Researcher: The binder covers a patch of strands, a helix and the glycine-rich tail of a bacterial MoaD/ThiS family protein. The target sequence is: MHVEFLGIPRERAGIAEVEIDAPTLGDALGILAARFPALRELITAGGLHPAVAANLNGDAFVSDPETRLRADDRLILLSADAGG

The starting antibody Fv is: VH: QVQLVQSGAEVKKPGASVKVSCKAFGYTFTRDAVHWVRQAPGQGLEWVGWIIPRVNMIRYAQKFQGRVTMTRDTSISTAYMELSRLRSDDTAVYYCARLPGYGDADYESYWGQGTMVTVSS VL: DIQMTQSPSSVSASVGDRVTIACQASQSVYDYFNWYQQRPGKAPQLLIYKASNLQSGVPSRFSGSGSGTDFTLTINSLQPEDFATYYCQQQLRAPVTFGGGTKLEIK

Co-folded model of the target and the binder:
Amino acid sequence: MHVEFLGIPRERAGIAEVEIDAPTLGDALGILAARFPALRELITAGGLHPAVAANLNGDAFVSDPETRLRADDRLILLSADAGG
Amino acid sequence: QVQLVQSGAEVKKPGASVKVSCKAFGYTFTRDAVHWVRQAPGQGLEWVGWIIPRVNMIRYAQKFQGRVTMTRDTSISTAYMELSRLRSDDTAVYYCARLPGYGDADYESYWGQGTMVTVSS
Amino acid sequence: DIQMTQSPSSVSASVGDRVTIACQASQSVYDYFNWYQQRPGKAPQLLIYKASNLQSGVPSRFSGSGSGTDFTLTINSLQPEDFATYYCQQQLRAPVTFGGGTKLEIK
């Protein structure tokens, strides 16, 4: 699946996009936190810091770690308040 | 060449609505937020809100909550701001802008040319 | 909301002078802080992003410093084209807020 970073998550990840394989949101967040140490203040397998929002496919905001993910999903991590 | 082009000046009566358009050229429209900022004659800059086109995420300044609607059409790279129940103190130049993004090596800011909205009886 | 207090509100100066403009945030914005120049009848233009980084094409006589709550724009050796209004702005948290502006006028 694809992960896109905008705003503060993009600054901290140092890259605009990455591909990962994860069956749930919690698994994806755990993989991203392990791969990008600067994100560990903002995301864990258990959830998102209030400064960060997660969106699937441009369609829906998600926060439940048990949210199921498909191989063709795009997970977008962005600043909740900073405008990009 | 990156450019934001806004719709033309408008004269409105109190109680009317105005919808300003902002068309983007020369960059990926969805990359960062489109901000709307206004400036009354002889006054400073006042933020109205932003929209992130990729996710349709929207924030309004509290002062405008309930009177402003921000939308976008990604197929034509255009953002819109509609302000309703206009009053004379809404007279201002309205700008759309891309403010600096964080996480890119090339921080850039682009502003539209501005749209004068005059509200007078 | 994060309030941005900018001072002075206006300054009168001569070509060649050094001018310093201050901006204070009501709470820490770290370095999510920018400076803009606005010429009469024009849209604002970015001068400095992330407190201290000059935007491409901005002359080196402009400099920015500070972090957290206290920020400074310095213009060394003023030029005729520098007579404009300057705004500080934070971009850590919505609502995005600007300082009240500093009008730099020729003496």
């Amino acid at each position: 699946m694809h992960v896109e970073f905008l705003g503060i998550p993009r600054e901290r990840a140092g890259i605009a996009e990455v591909e990962i394989d994860a069956p749930t949101l919690g698994d994806a967040l755990g993989i991203l936190a392990a791969r990008f140490p600067a994100l560990r203040e903002l995301i864990t397998a258990g959830g998102l810091h209030p400064a960060v929002a997660a969106n699937l496919n441009g369609d829906a905001f998600v926060s439940d770690p048990e949210t199921r993910l498909r191989a063709d999903d795009r997970l977008i991590l962005l600043s909740a308040d900073a405008g990009g | 060449q990156v450019q934001l082009v806004q719709s033309g000046a408008e004269v409105k009566k109190p109680g009317a609505s105005v919808k300003v358009s902002c068309k983007a050229f020369g960059y990926t429209f969805t990359r960062d937020a489109v901000h709307w900022v206004r400036q009354a004659p002889g006054q400073g800059l006042e933020w109205v809100g932003w929209i992130i086109p990729r996710v349709n995420m929207i924030r309004y300044a509290q002062k405008f909550q309930g009177r402003v609607t921000m939308t976008r059409d990604t197929s034509i790279s255009t953002a819109y701001m509609e302000l309703s129940r206009l009053r004379s103190d809404d007279t201002a130049v309205y700008y759309c802008a891309r403010l600096p993004g964080y996480g890119d090596a090339d921080y850039e800011s682009y502003w539209g040319q501005g749209t004068m909205v005059t509200v007078s009886s | 909301d994060i309030q941005m207090t900018q001072s002075p509100s206006s300054v009168s100066a001569s070509v060649g002078d050094r001018v310093t403009i201050a901006c204070q945030a009501s709470q820490s914005v770290y370095d999510y802080f920018n400076w803009y120049q606005q010429r009469p009848g024009k849209a604002p233009q970015l001068l400095i992003y992330k407190a201290s980084n000059l935007q491409s094409g901005v002359p080196s006589r402009f400099s920015g410093s500070g972090s957290g709550t206290d920020f400074t724009l310095t213009i060394n050796s003023l030029q005729p084209e520098d007579f404009a209004t300057y705004y500080c702005q934070q971009q850590l948290r919505a609502p995005v807020t600007f300082g009240g502006g500093t009008k730099l006028e020729i003496k």

How do they meet?

Modeller: Every structure and outcome here is a computed prediction, plausible but unverified by measurement. Binder residues carry H: or L: for heavy or light chain, target residues have no prefix, and numbering is sequential along each chain.

In CDR-H2, H:Val55 and H:Met57 cover hydrophobic Phe61, Ile76 and Leu78, while H:Arg54 forms a salt bridge with Glu4. L:Tyr32 and L:Lys50 hold Glu11 on the helix, and H:Trp50 lies against the tail. Each candidate is compared with the reference, the best design so far.

Researcher: What does H:R31H do in CDR-H1?

Modeller: It ranks worse. Arginine sits near the like-charged Arg10, so removing its charge might seem helpful, but the histidine candidate has no reliable pose to explain the loss.

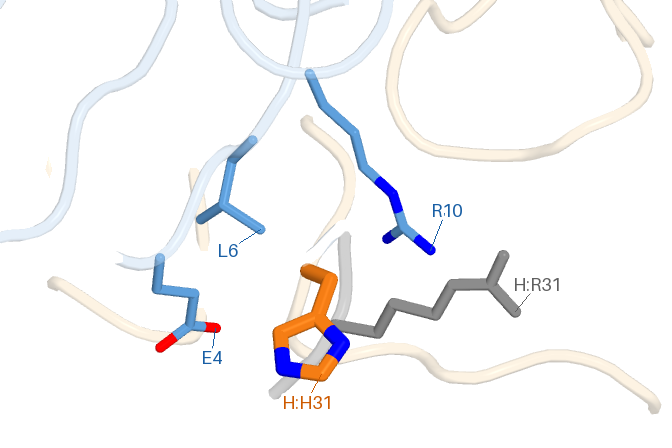
H:R31H, with the old side chain gray, the new one orange, and target Glu4, Leu6 and Arg10 blue. These views use one predicted model apiece and draw its polar contacts as dashes; the discussion ignores those that don't recur across predictions.

Researcher: And H:P100G, in CDR-H3?

Modeller: This ranks better and becomes the reference. Neither residue steadily touches the target, so glycine may act by letting the loop relax. Elsewhere, H:Arg31 gains a salt bridge with Glu17 and H:Ile52 meets Leu78, while H:Asp104 loses its bridge to Arg10.

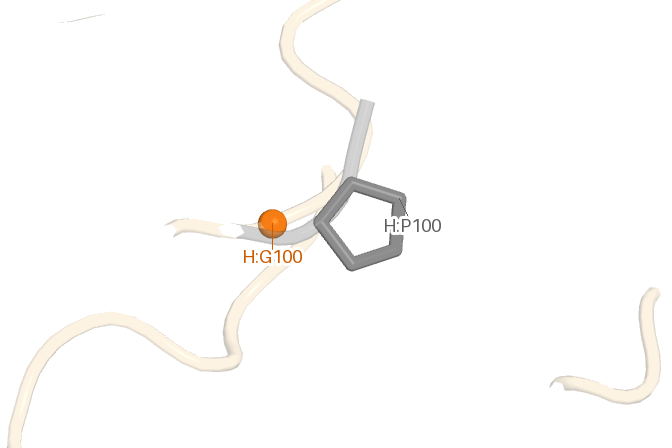
H:P100G, with no target residue near enough to draw.

Researcher: How does L:Y32D fare in CDR-L1?

Modeller: Far worse. Tyrosine only grazes Ile8 and Glu11 in the reference. The new pose is uncertain, but aspartate would plausibly repel Glu11.

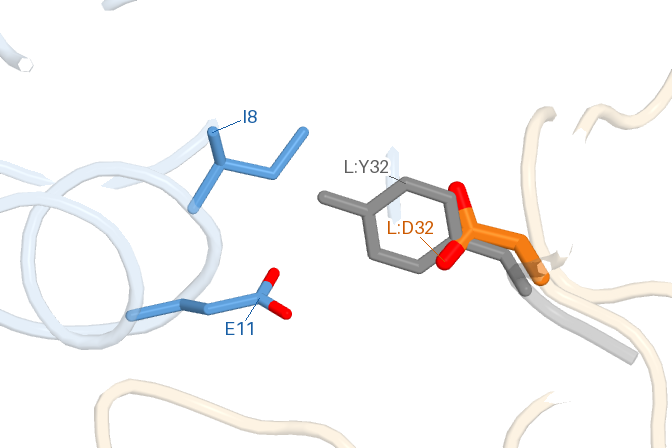
L:Y32D laid onto the reference pose, beside Ile8 and Glu11.

Researcher: What about H:R31H with H:Gly100 in place?

Modeller: Again it ranks worse. Arginine now pairs with Glu17, a bridge that mostly neutral histidine is unlikely to keep, though the candidate cannot be placed confidently.

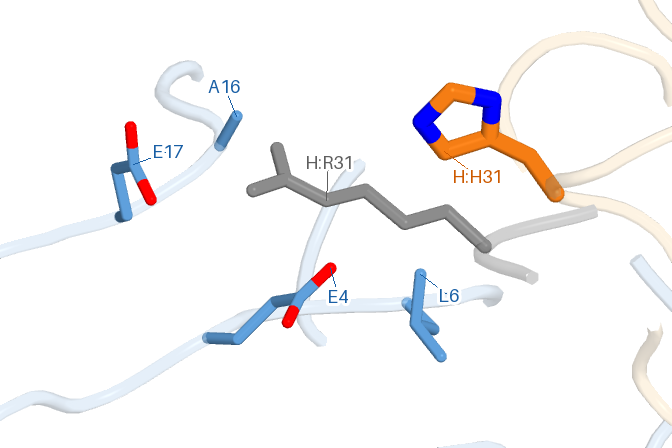
H:R31H near Glu4, Leu6, Ala16 and Glu17.

Researcher: And H:R31N?

Modeller: That ranks far worse, with no dependable pose. Asparagine is short and uncharged, so it cannot form the Glu17 salt bridge. Both replacements suggest that arginine's reach or charge matters.

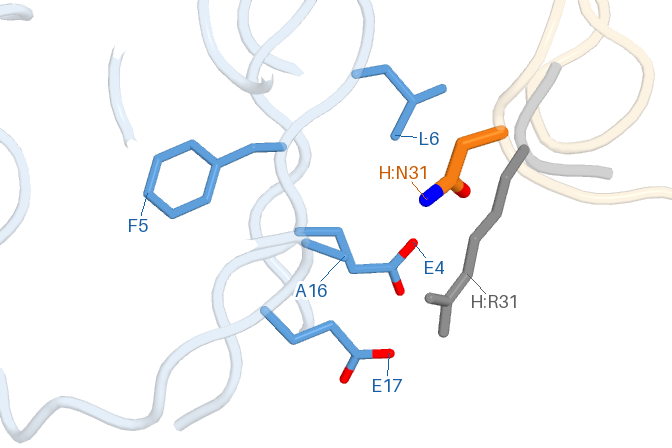
H:R31N laid onto the reference pose, near Glu4, Leu6 and Glu17.

Researcher: What comes of H:Y107K + L:L92F, in CDR-H3 and CDR-L3?

Modeller: The pair ranks worse. H:Tyr107 hydrogen-bonds to Glu11, whereas lysine ends up near Arg10, probably an unfavorable meeting of positive charges. L:Phe92 merely brushes Ala82, as leucine does, and H:Tyr102 gains contact with Ile8.

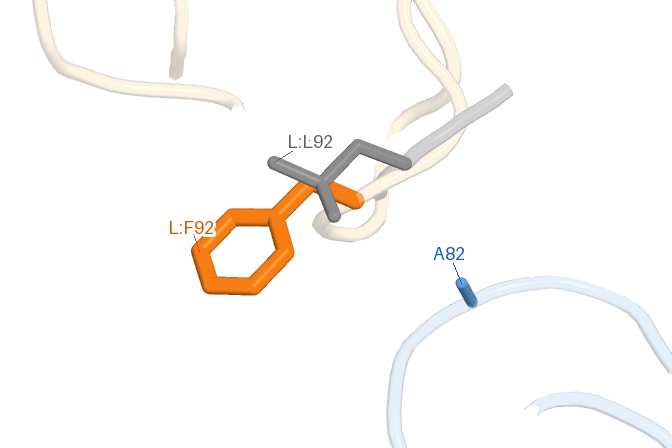
L:L92F beside Ala82.

Researcher: And H:Y107K alone?

Modeller: Also worse, so this edit is costly by itself. The Glu11 hydrogen bond disappears, and here lysine finds no lasting partner.

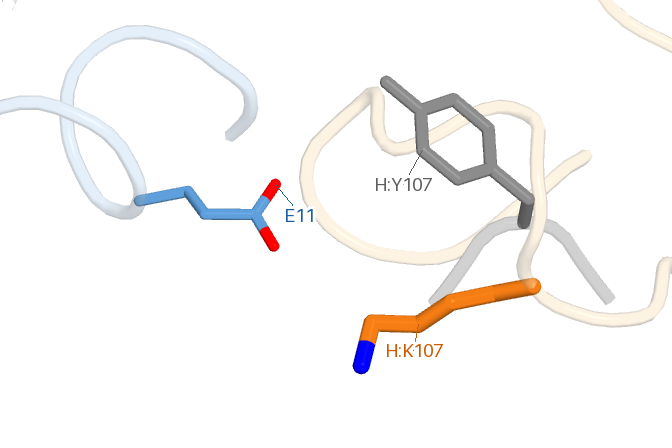
H:Y107K near Glu11, with the old binder laid onto the new pose.

Researcher: Where does H:D106E + L:A94W land?

Modeller: About level with the reference, which stays. Neither acid at H:106 holds the target. L:Ala94 skims Asp81 and Ala82, while tryptophan rests against Asp81 and makes a backbone hydrogen bond to it. Meanwhile H:Arg31 trades its Glu17 bridge for contact with Arg10, so gains and losses may cancel.

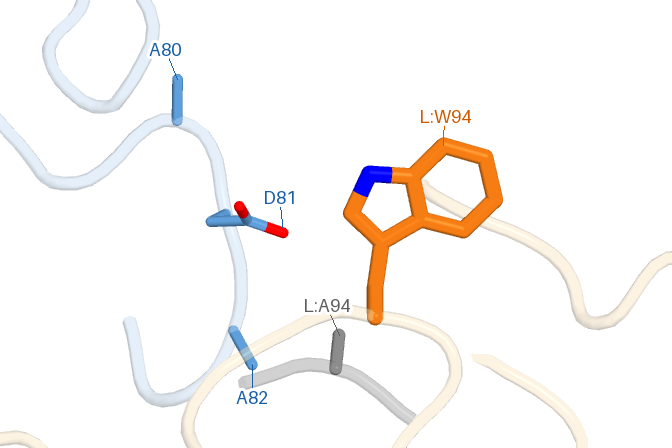
L:A94W beside Ala80, Asp81 and Ala82.

Researcher: What happens with H:R54N + H:V55L?

Modeller: The candidate ranks far worse. In the reference, H:Arg54 bridges to Glu4 and lies across Leu6 and Ile76, despite nearby Arg74, and H:Val55 fits against Asn55, Phe61 and Ile76. Asparagine gives up charge and reach, and leucine may crowd the strands, but no trustworthy pose emerges and neither edit is isolated.

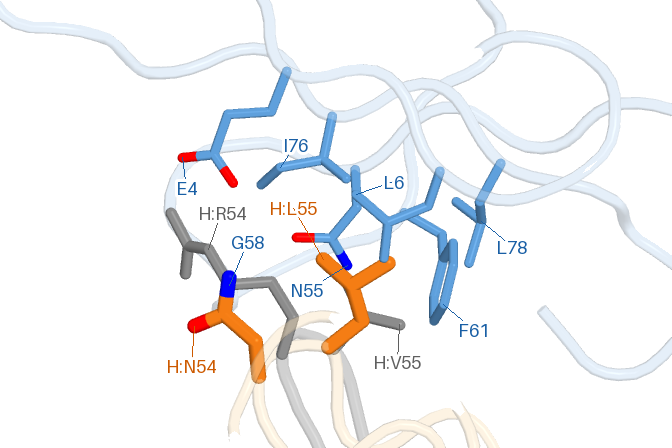
H:R54N + H:V55L laid onto the reference pose, with Glu4, Leu6, Asn55, Phe61 and Ile76.

Researcher: And H:R54N + H:D104K?

Modeller: Far worse too, and its placement is unresolved. H:Asp104 has no stable contact to lose. Suspicion falls on the shared H:R54N, although lysine could carry its own penalty.

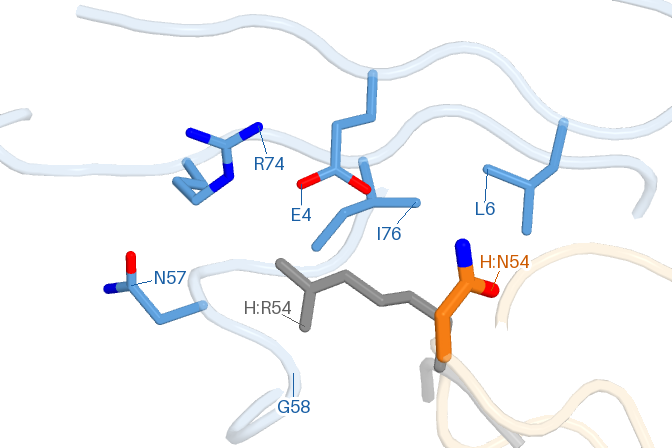
H:R54N laid onto the reference pose, with Glu4, Leu6, Arg74 and Ile76.

Researcher: How about L:K50Y, in CDR-L2?

Modeller: It ranks far worse. Lysine makes a salt bridge with Glu11 that neutral tyrosine cannot supply. That is the likely cause, though there is no firm pose to check.

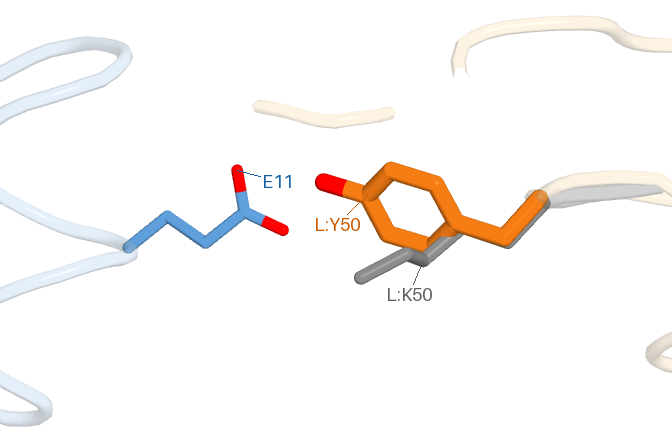
L:K50Y laid onto the reference pose, beside Glu11.

Researcher: What does L:A94H give?

Modeller: A far worse ranking. Alanine's light touch on Asp81 and Ala82 gives way to an uncertain pose. Size alone is a poor explanation, since tryptophan fits here in its paired candidate, and the contacts leave the cause open.

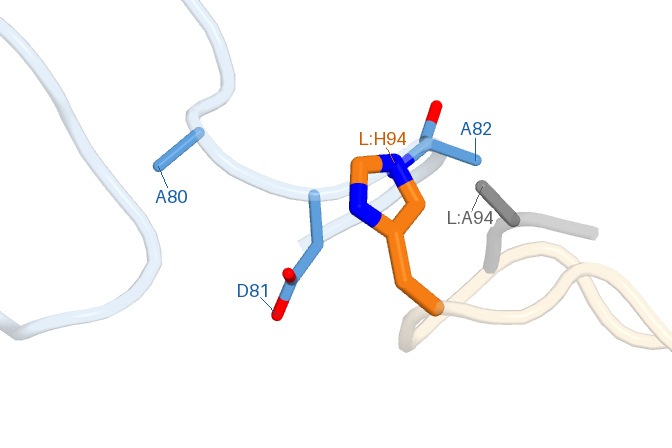
L:A94H beside Ala80, Asp81 and Ala82.

Researcher: And H:W50V + H:Y107W?

Modeller: This ranks far better, and both edits enter the reference. H:Trp50 lies on Asp81 and Gly83, whereas the smaller valine meets Ala82. H:Trp107 gives up tyrosine's bond to Glu11 and rests against the terminal Gly84. H:Met57 also reaches Ala82, and H:Tyr102 gains Leu6 contact and a backbone-to-backbone hydrogen bond with Gly7. H:Ala33 loses Gly83, and H:Ile52 loses Leu78. Redistributing bulk may seat the tail better, but neither edit can take the credit alone.

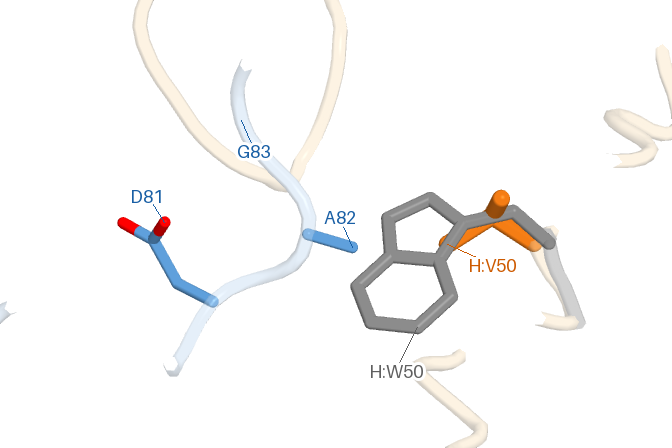
H:W50V beside Asp81, Ala82 and Gly83.

Researcher: How does H:R54Y + H:R59K compare?

Modeller: It ranks far worse. H:Tyr54 still touches Leu6, but swaps the Glu4 salt bridge for a hydrogen bond and leaves Ile76. H:Lys59 bridges to Asp81 in place of arginine's hydrogen bond to the Ala80 backbone. L:Ala94 settles against Asp81, while H:Met57 loses Ala82. The new contacts apparently fail to replace what the arginines provide.

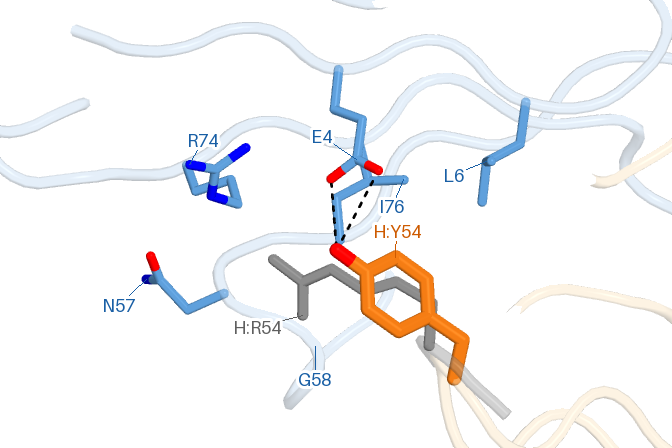
H:R54Y with Glu4, Leu6, Arg74 and Ile76.

Researcher: What about H:D104Y?

Modeller: It ranks better and is carried forward. Aspartate only just reaches Arg10, and tyrosine has no persistent target contact, so the contacts do not explain the gain.

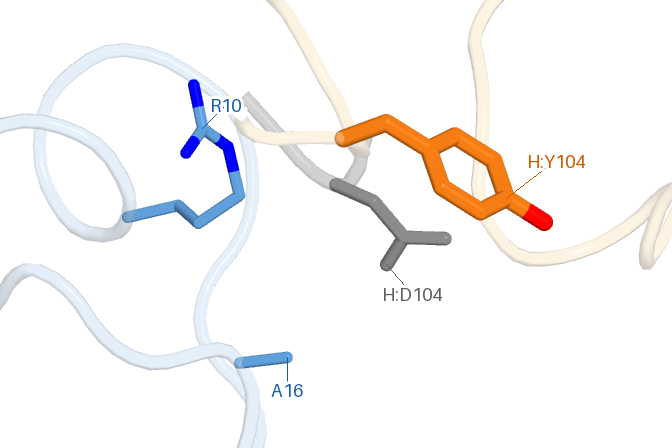
H:D104Y near Arg10 and Ala16.

Researcher: And H:V50L + L:R93Y?

Modeller: Together they rank far worse. Leucine loses valine's contact with Ala82. L:Arg93 lightly touches Asp81 and Gly83, whereas tyrosine lies against His49 and Ala51. H:Arg31 gains a Glu4 salt bridge and Leu6 contact. A poorer fit around the tail is a plausible cause, and either edit could contribute.

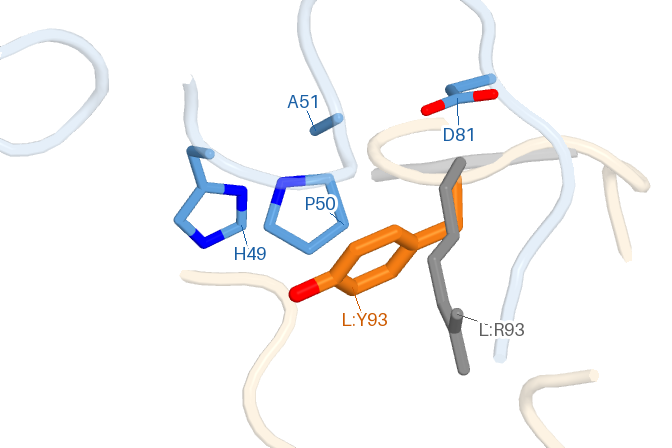
L:R93Y with His49, Ala51 and Asp81, the old binder laid onto the new pose.

Researcher: What follows from H:Y102D?

Modeller: The ranking is far worse. Aspartate keeps the backbone bond to Gly7, but loses the ring's packing against Leu6 and Gly7 and brings negative charge near Asp81. The pose shifts: H:Arg54 leaves Leu6 and Ile76, and H:Val55 leaves Phe61. New contacts, including backbone hydrogen bonds from H:Gly101 to Ser79 and H:Gly103 to Gly7, seem insufficient to compensate.

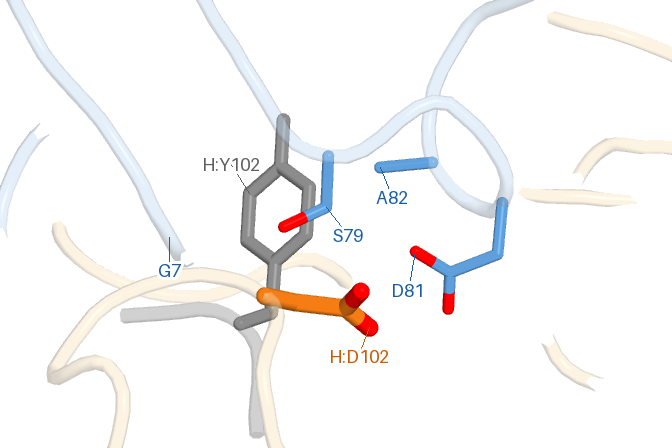
H:Y102D with Gly7, Ser79 and Asp81, the old binder laid onto the new pose.

Researcher: Which design is best overall?

Modeller: The one carrying H:W50V + H:P100G + H:D104Y + H:Y107W. It ranks far better than the start, and its interface is predicted with confidence. Its sequence is: VH: QVQLVQSGAEVKKPGASVKVSCKAFGYTFTRDAVHWVRQAPGQGLEWVGVIIPRVNMIRYAQKFQGRVTMTRDTSISTAYMELSRLRSDDTAVYYCARLGGYGYADWESYWGQGTMVTVSS VL: DIQMTQSPSSVSASVGDRVTIACQASQSVYDYFNWYQQRPGKAPQLLIYKASNLQSGVPSRFSGSGSGTDFTLTINSLQPEDFATYYCQQQLRAPVTFGGGTKLEIK

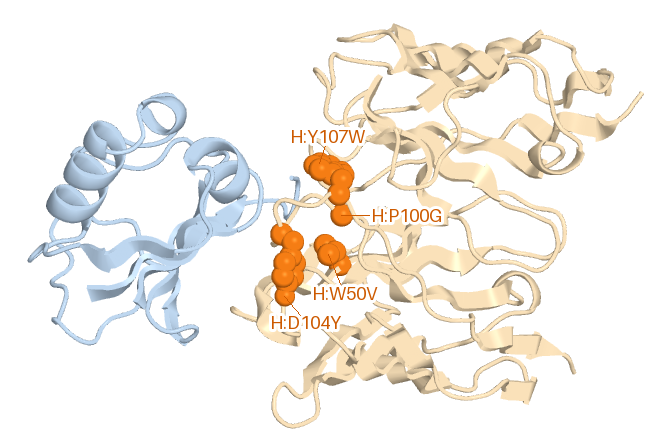
The whole final complex, with the target pale blue, the binder pale orange and side chains that differ from the start as orange spheres.

Researcher: What does this target want from a binder?

Modeller: The predictions favor a hydrophobic center, with H:Val55 and H:Met57 over Phe61, Ile76 and Leu78, flanked by positive partners for the glutamates: H:Arg54 for Glu4 and L:Lys50 for Glu11, supported by L:Tyr32. They also favor the ring of H:Tyr102 against Leu6 and Gly7.

Along the tail, H:Val50 and H:Ile52 meet Ala82, H:Arg59 bonds to the Ala80 backbone, and L:Ala94 touches Asp81. Compact H:Val50 is favored together with aromatic H:Trp107. H:Gly100 and H:Tyr104 help without steady contacts.

The predictions argue against aspartate at L:32 or H:102, lysine at H:107, histidine at L:94, and neutral replacements for H:Arg31 or L:Lys50. Replacing H:Arg54 also looks costly, though that evidence comes only from paired edits.